User: The target is the NAC-A/B domain of nascent polypeptide-associated complex protein from Methanosarcina acetivorans: GMNPAKMKQMMKQMGIDVKELKDVKEVIIKTADSNIVIENANVTIMTVQGSETYQIVGDAKEVPKSLEI

The starting design is an 81-residue minibinder: EVRIVIELDEGSESEFELDGINIYQRVYEAESDDDKYIWYAFEFRLDGKTIFILATFPADDEDAEELALELLRVVIEFLSQ

Predicted complex (target, then binder):
């Protein structure tokens, strides 16, 4: 494997621009069936041929919608 | 403290294997600021952790799936030590 700095450098060599978002404590992805909660997530914005892509990497937990208040 | 909330509509599901890792793929459509986007969500287990990768492209992007899969391969290589 490689560390984040090496991944960013490799992706730049492939023409992929990478920007990390700092201080993200929680990402909540709401879907029709459930909520996905990712704590202490590493959020990276990648620009590929003019399109922005968001990568959210971390320990994901699936929370049933019935827990919603 | 920063919290990010992403709202996704109903989508499709598939499952495949990549380099010995079982990948759950979900594809969603979503709308933001009157624009439509397609979202690829990849979920898999690595070293006892569940990893979630979410990539989004304009809904009419012809290359979206190919780019999403390439990004998935790069991220998996990074996470595999």
């Amino acid at each position: 494997g490689m560390n984040p700095a090496k991944m960013k450098q490799m992706m730049k060599q492939m023409g992929i621009d990478v920007k990390e978002l700092k201080d993200v404590k929680e990402v909540i992805i709401k879907t029709a069936d459930s909520n996905i909660v990712i704590e202490n997530a590493n959020v990276t914005i990648m620009t590929v041929q003019g399109s922005e892509t968001y990568q959210i990497v971390g320990d994901a937990k699936e929370v049933p919608k019935s827990l919603e208040i | 403290e920063v919290r990010i909330v992403i709202e996704l509509d109903e989508g499709s599901e598939s499952e495949f294997e990549l380099d010995g890792i079982n990948i759950y793929q979900r594809v969603y459509e979503a709308e933001s600021d009157d624009d439509k986007y397609i979202w690829y969500a990849f979920e898999f287990r690595l070293d006892g952790k569940t990893i979630f990768i979410l990539a989004t492209f304009p809904a009419d992007d012809e290359d979206a799936e190919e780019l999403a899969l390439e990004l998935l391969r790069v991220v998996i290589e990074f996470l595999s030590q």

How does it sit?

Reply: The binder's first strand pairs with the target's backbone from Lys25 to Lys30. Its fifth strand lays Phe52 and Leu54 against a hydrophobic patch around target Ile29, while its helix reaches target Met7, Met11 and Met14. All structures and binding changes here are computed predictions, not measurements.

User: What does D9E do as a first step?

Reply: It is predicted to leave stability unchanged. Neither Asp nor the longer Glu makes a lasting target contact from this binder loop, and the starting sequence remains the working design.

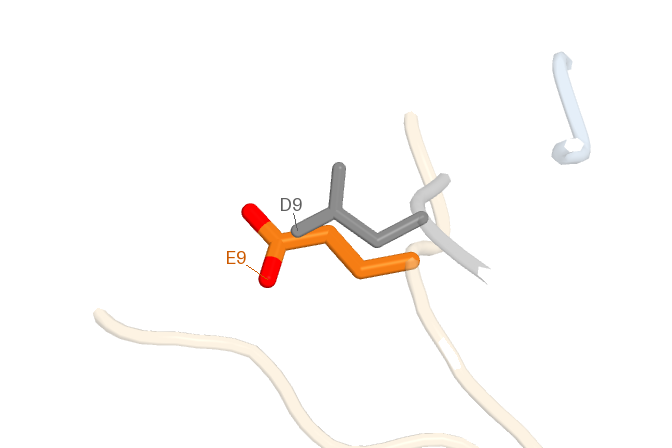
D9E, with the old side chain gray and the new one orange; target residues, blue in these close-ups, are too distant to appear. Only one of the repeated predictions is pictured each time, with dashes for its possible hydrogen bonds; only those that persist from model to model count as bonds in the text.

User: And A55Q, in the fifth strand?

Reply: Predicted stability stays about the same, so Ala55 remains. Alanine grazes target Thr53 and Tyr54, and glutamine, despite its reach, only brushes Thr53. Binder Val74 loses contact with target Met11.

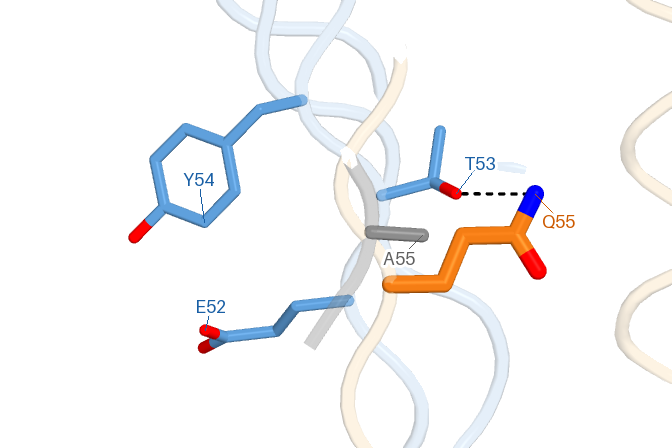
A55Q beside target Glu52, Thr53 and Tyr54.

User: What about L8V, in the first strand?

Reply: The edit is predicted to be neutral and is set aside. The shorter valine trades leucine's packing against target Ile29 for Thr31, keeping the backbone hydrogen bond to Lys30.

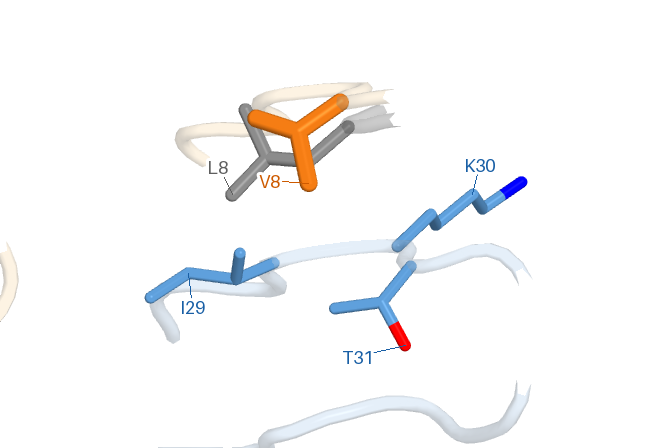
L8V with target Ile29, Lys30 and Thr31.

User: Does reversing a charge with K49E matter?

Reply: No real change in stability is predicted, and Lys49 stays. In the fifth strand, lysine only skims target Asp59 and glutamate only skims Val57, so this charge probably counts for little.

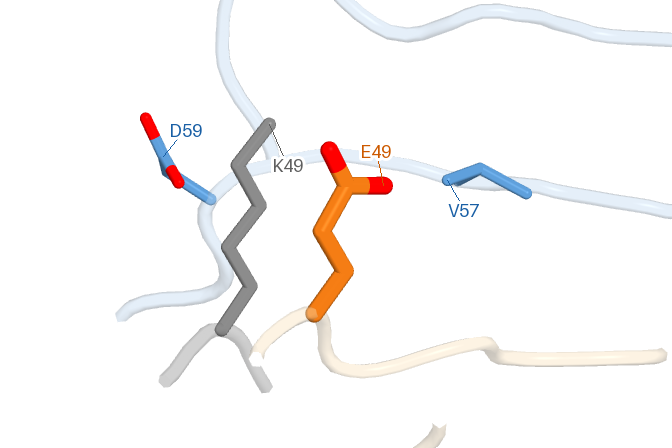
K49E near target Val57 and Asp59.

User: How does V2L fare?

Reply: It is predicted neither to stabilize nor to destabilize the complex. First-strand Val2 rests against target Asp23 and Val24. Leucine keeps the Val24 contact but meets Asp23 through a backbone hydrogen bond instead. The working design retains valine.

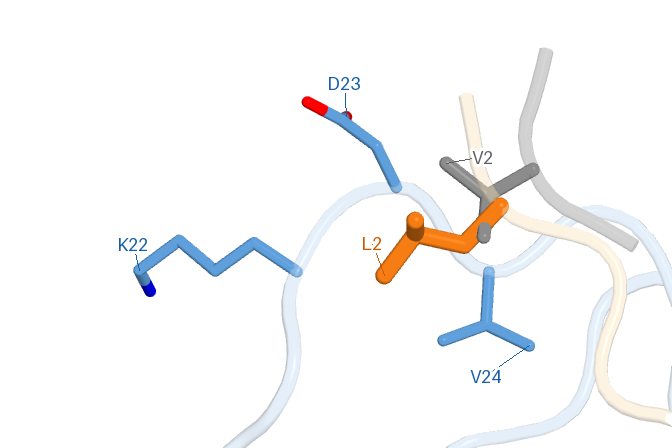
V2L alongside target Lys22, Asp23 and Val24.

User: What happens with L67I, in the helix?

Reply: Modelled stability holds level, so the edit is dropped. Isoleucine gives up leucine's contact with target Val48, perhaps offset by gains elsewhere, such as binder Val75 meeting target Met46.

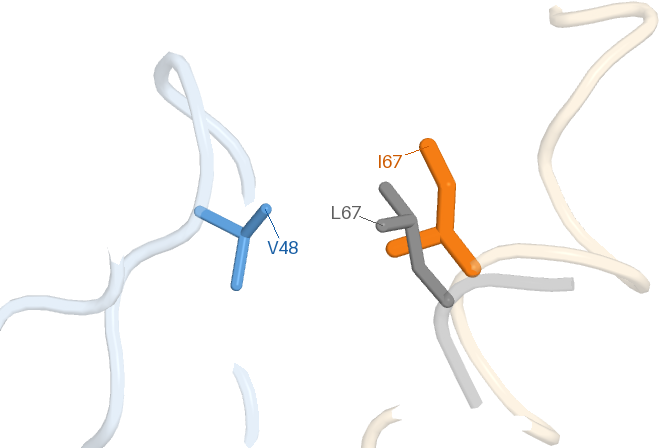
L67I with target Val48.

User: And E1P, at the binder's N-terminus?

Reply: This step is predicted to make no appreciable difference, and Glu1 stays. Both residues lie against target Lys25. At the binder's other end, Gln81 gains a hydrogen bond to the backbone of target Met2, while binder Phe78 loses touch with that methionine.

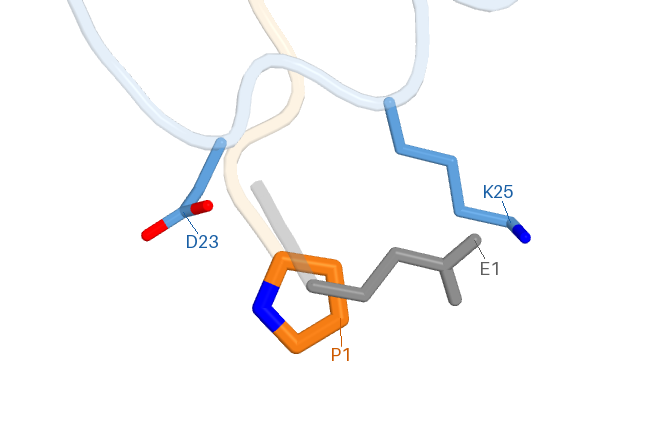
E1P near target Asp23 and Lys25.

User: What does an aromatic ring do in E10F?

Reply: The complex is predicted to be about as stable as before. Like glutamate, phenylalanine merely brushes target Ala32 from this loop, apparently finding nowhere to bury itself. It is not kept.

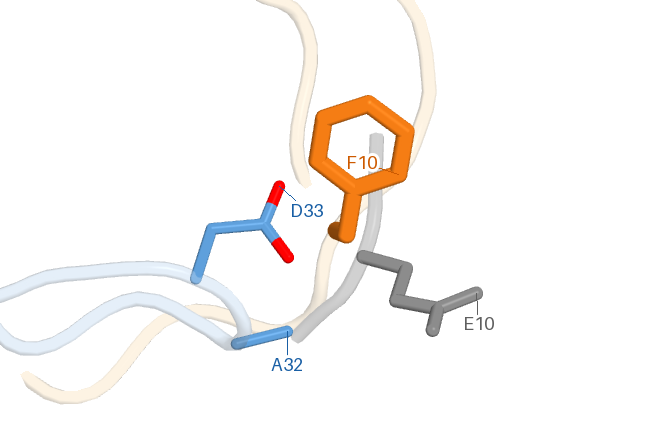
E10F beside target Ala32 and Asp33.

User: And Q81N, at the C-terminus?

Reply: Predicted stability is essentially unchanged. Gln81 has no persistent partner, and asparagine makes only glancing contact with target Gly1 and Met2. The working design is still the starting sequence.

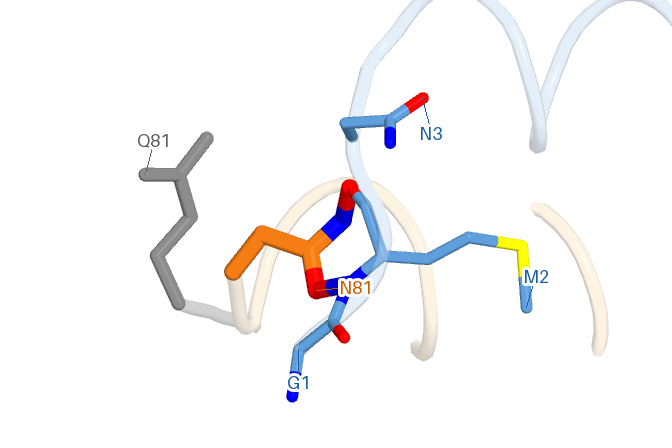
Q81N with target Gly1, Met2 and Asn3, the old binder overlaid on the new pose.

User: What about I6F, in the first strand?

Reply: I6F is predicted to stabilize the complex and enters the working design. Ile6 offers only backbone hydrogen bonds to target Ile28 and Lys30. Phenylalanine keeps them and also packs against target Val27, Ile29 and Tyr54. The ring probably fills hydrophobic space between target strands, outweighing packing lost by binder Leu8, Leu54 and Leu67.

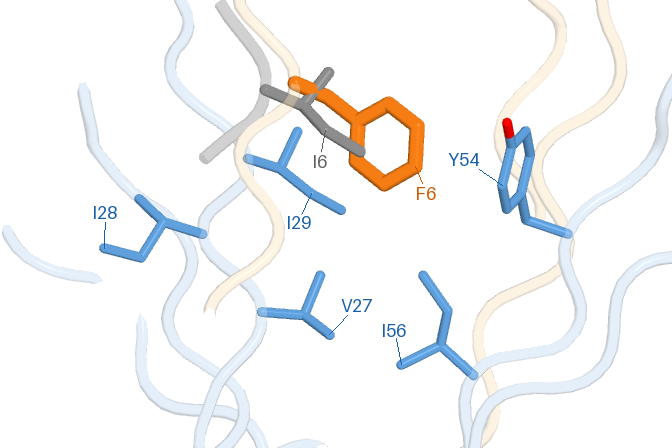
I6F among target Val27, Ile28, Ile29, Tyr54 and Ile56.

User: How does L8W do on that background?

Reply: It is predicted to destabilize the complex, so Leu8 stays. Tryptophan keeps leucine's backbone bond to target Lys30 and adds packing against Ile29, so the contacts don't explain the loss. Since valine is tolerated earlier, bulk near binder Phe6 may be the trouble.

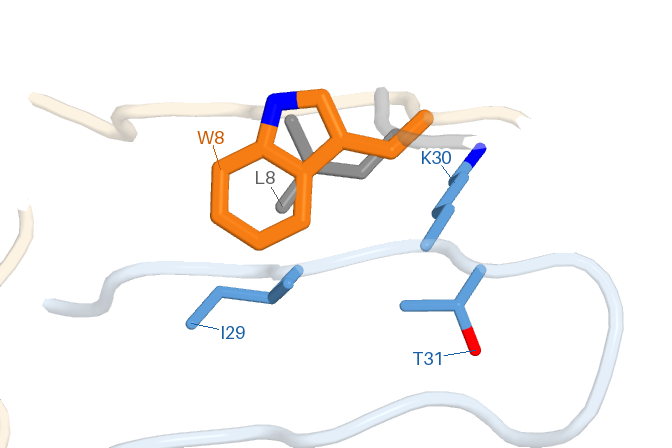
L8W with target Ile29, Lys30 and Thr31.

User: And F52L, in the fifth strand?

Reply: The prediction is a destabilized complex, and Phe52 is retained. Its ring touches target Ile29, Ile36, Ile38 and Ala60. Leucine preserves the backbone bond to target Ile56 but packs only against that residue and Ile29. It seems too small to span the patch.

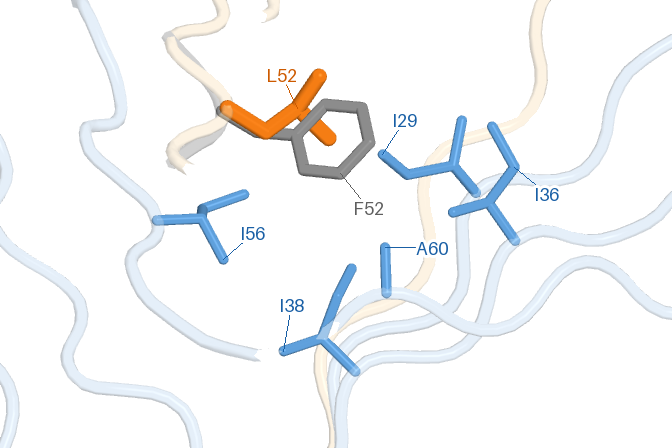
F52L among target Ile29, Ile36, Ile38, Ile56 and Ala60.

User: What does F6D do?

Reply: It is predicted to destabilize the complex greatly and is discarded. The variant cannot be placed reliably on the target, so its contacts are unknown. Aspartate would presumably forfeit the ring's packing with target Val27, Ile29 and Tyr54 and put a charge in nonpolar surroundings.

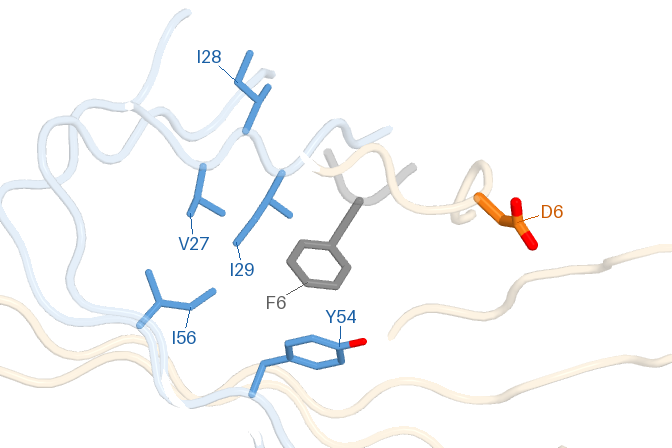
F6D overlaid on the earlier design's pose, with target Val27, Ile28, Ile29, Tyr54 and Ile56.

User: What about T56P, in the fifth strand?

Reply: This edit is predicted to stabilize the complex and joins I6F in the working design. Thr56 makes a backbone hydrogen bond with target Glu52, whereas proline packs against Glu52 and bonds through its backbone to Ser51. Binder Phe6 also gains contact with target Ile56. Proline lacks an amide hydrogen and often disrupts strands, but its rigidity may suit this end of the pairing.

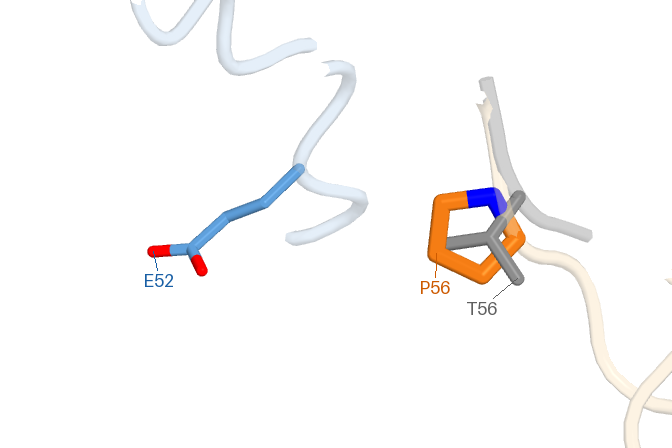
T56P beside target Glu52.

User: What does E1P do on this working design?

Reply: Here it is predicted to stabilize the complex, and it is carried forward. Proline rests against target Lys25 just as glutamate does, but binder Val2 gains a backbone bond to target Glu26, and binder Leu8 meets target Thr31. Proline may steady the strand's beginning, though its earlier neutral result suggests a dependence on the intervening edits.

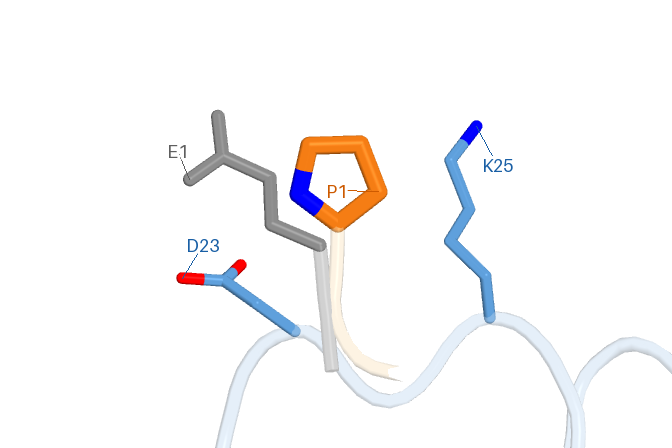
E1P with target Asp23 and Lys25.

User: And R3E, in the first strand?

Reply: The reversal is predicted to destabilize the complex, so Arg3 stays. Arginine forms a salt bridge with target Glu26. Glutamate still packs against target Ile28 but sets a negative charge beside Glu26, probably turning attraction into repulsion.

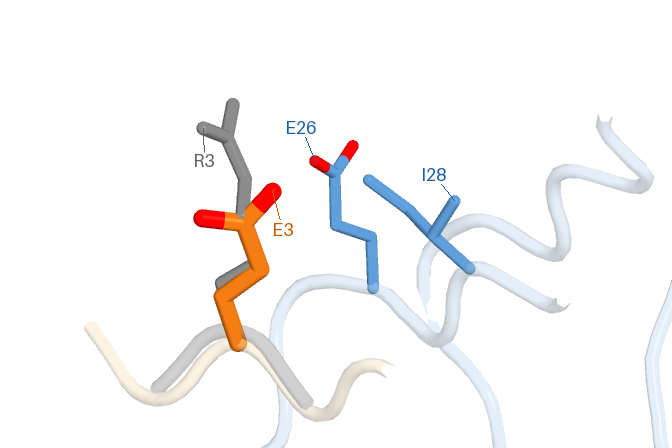
R3E beside target Glu26 and Ile28.

User: How does L54F fare, in the fifth strand?

Reply: L54F is predicted to destabilize the complex and is left out. Phenylalanine keeps leucine's backbone bond to target Tyr54 and packing against Ile56, and adds Ile29. However, binder Pro56 and Leu67 lose contact with target Thr53 and Gln49, respectively, so the ring may be nudging the interface apart elsewhere.

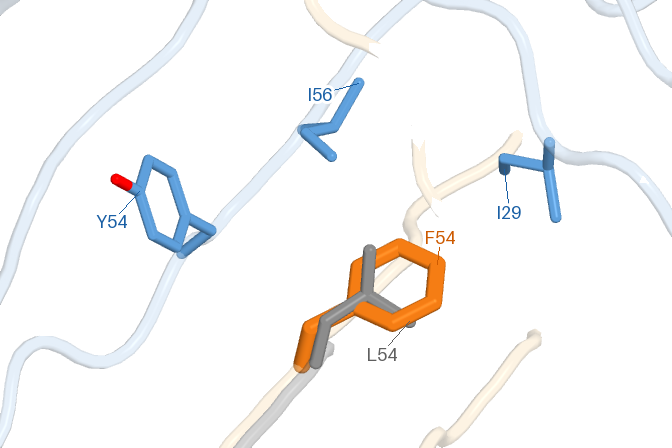
L54F with target Ile29, Tyr54 and Ile56.

User: Which design is best overall?

Reply: The one carrying E1P, I6F and T56P, which together are predicted to stabilize the complex greatly relative to the start, with a confidently modelled interface. Its sequence is: PVRIVFELDEGSESEFELDGINIYQRVYEAESDDDKYIWYAFEFRLDGKTIFILAPFPADDEDAEELALELLRVVIEFLSQ

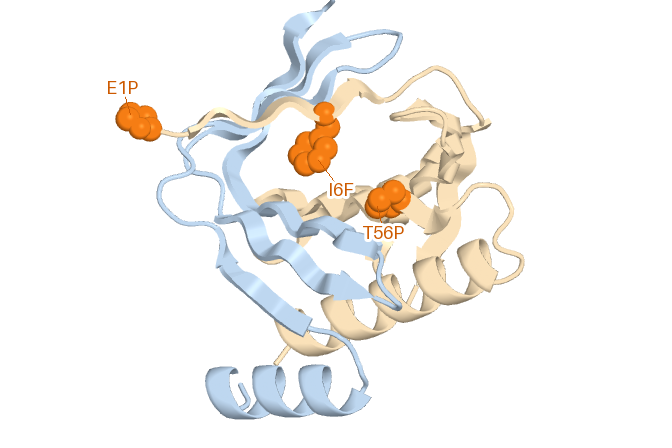
The final complex, with the target pale blue, the binder pale orange and side chains that differ from the start as orange spheres.

User: What does this target want from a binder?

Reply: The predictions favor two binder strands pairing with the target's backbone, one along Asp23 to Lys30 and the other along Tyr54 to Gly58, with hydrophobic side chains between them. Binder positions 6 and 52 favor phenylalanine, covering the patch around target Ile29 and Ile56. Position 3 favors arginine opposite target Glu26. Proline suits position 56 and, with Phe6 and Pro56 present, position 1. Binder Leu71, Val75 and Phe78 add nonpolar contacts from the helix, though no step tests them.

The predictions argue against an acid at binder position 3 or 6, a smaller side chain at 52, and bulky aromatics replacing Leu8 or Leu54. Edits at positions that scarcely reach the target, such as 9, 10 and 81, bring no predicted benefit.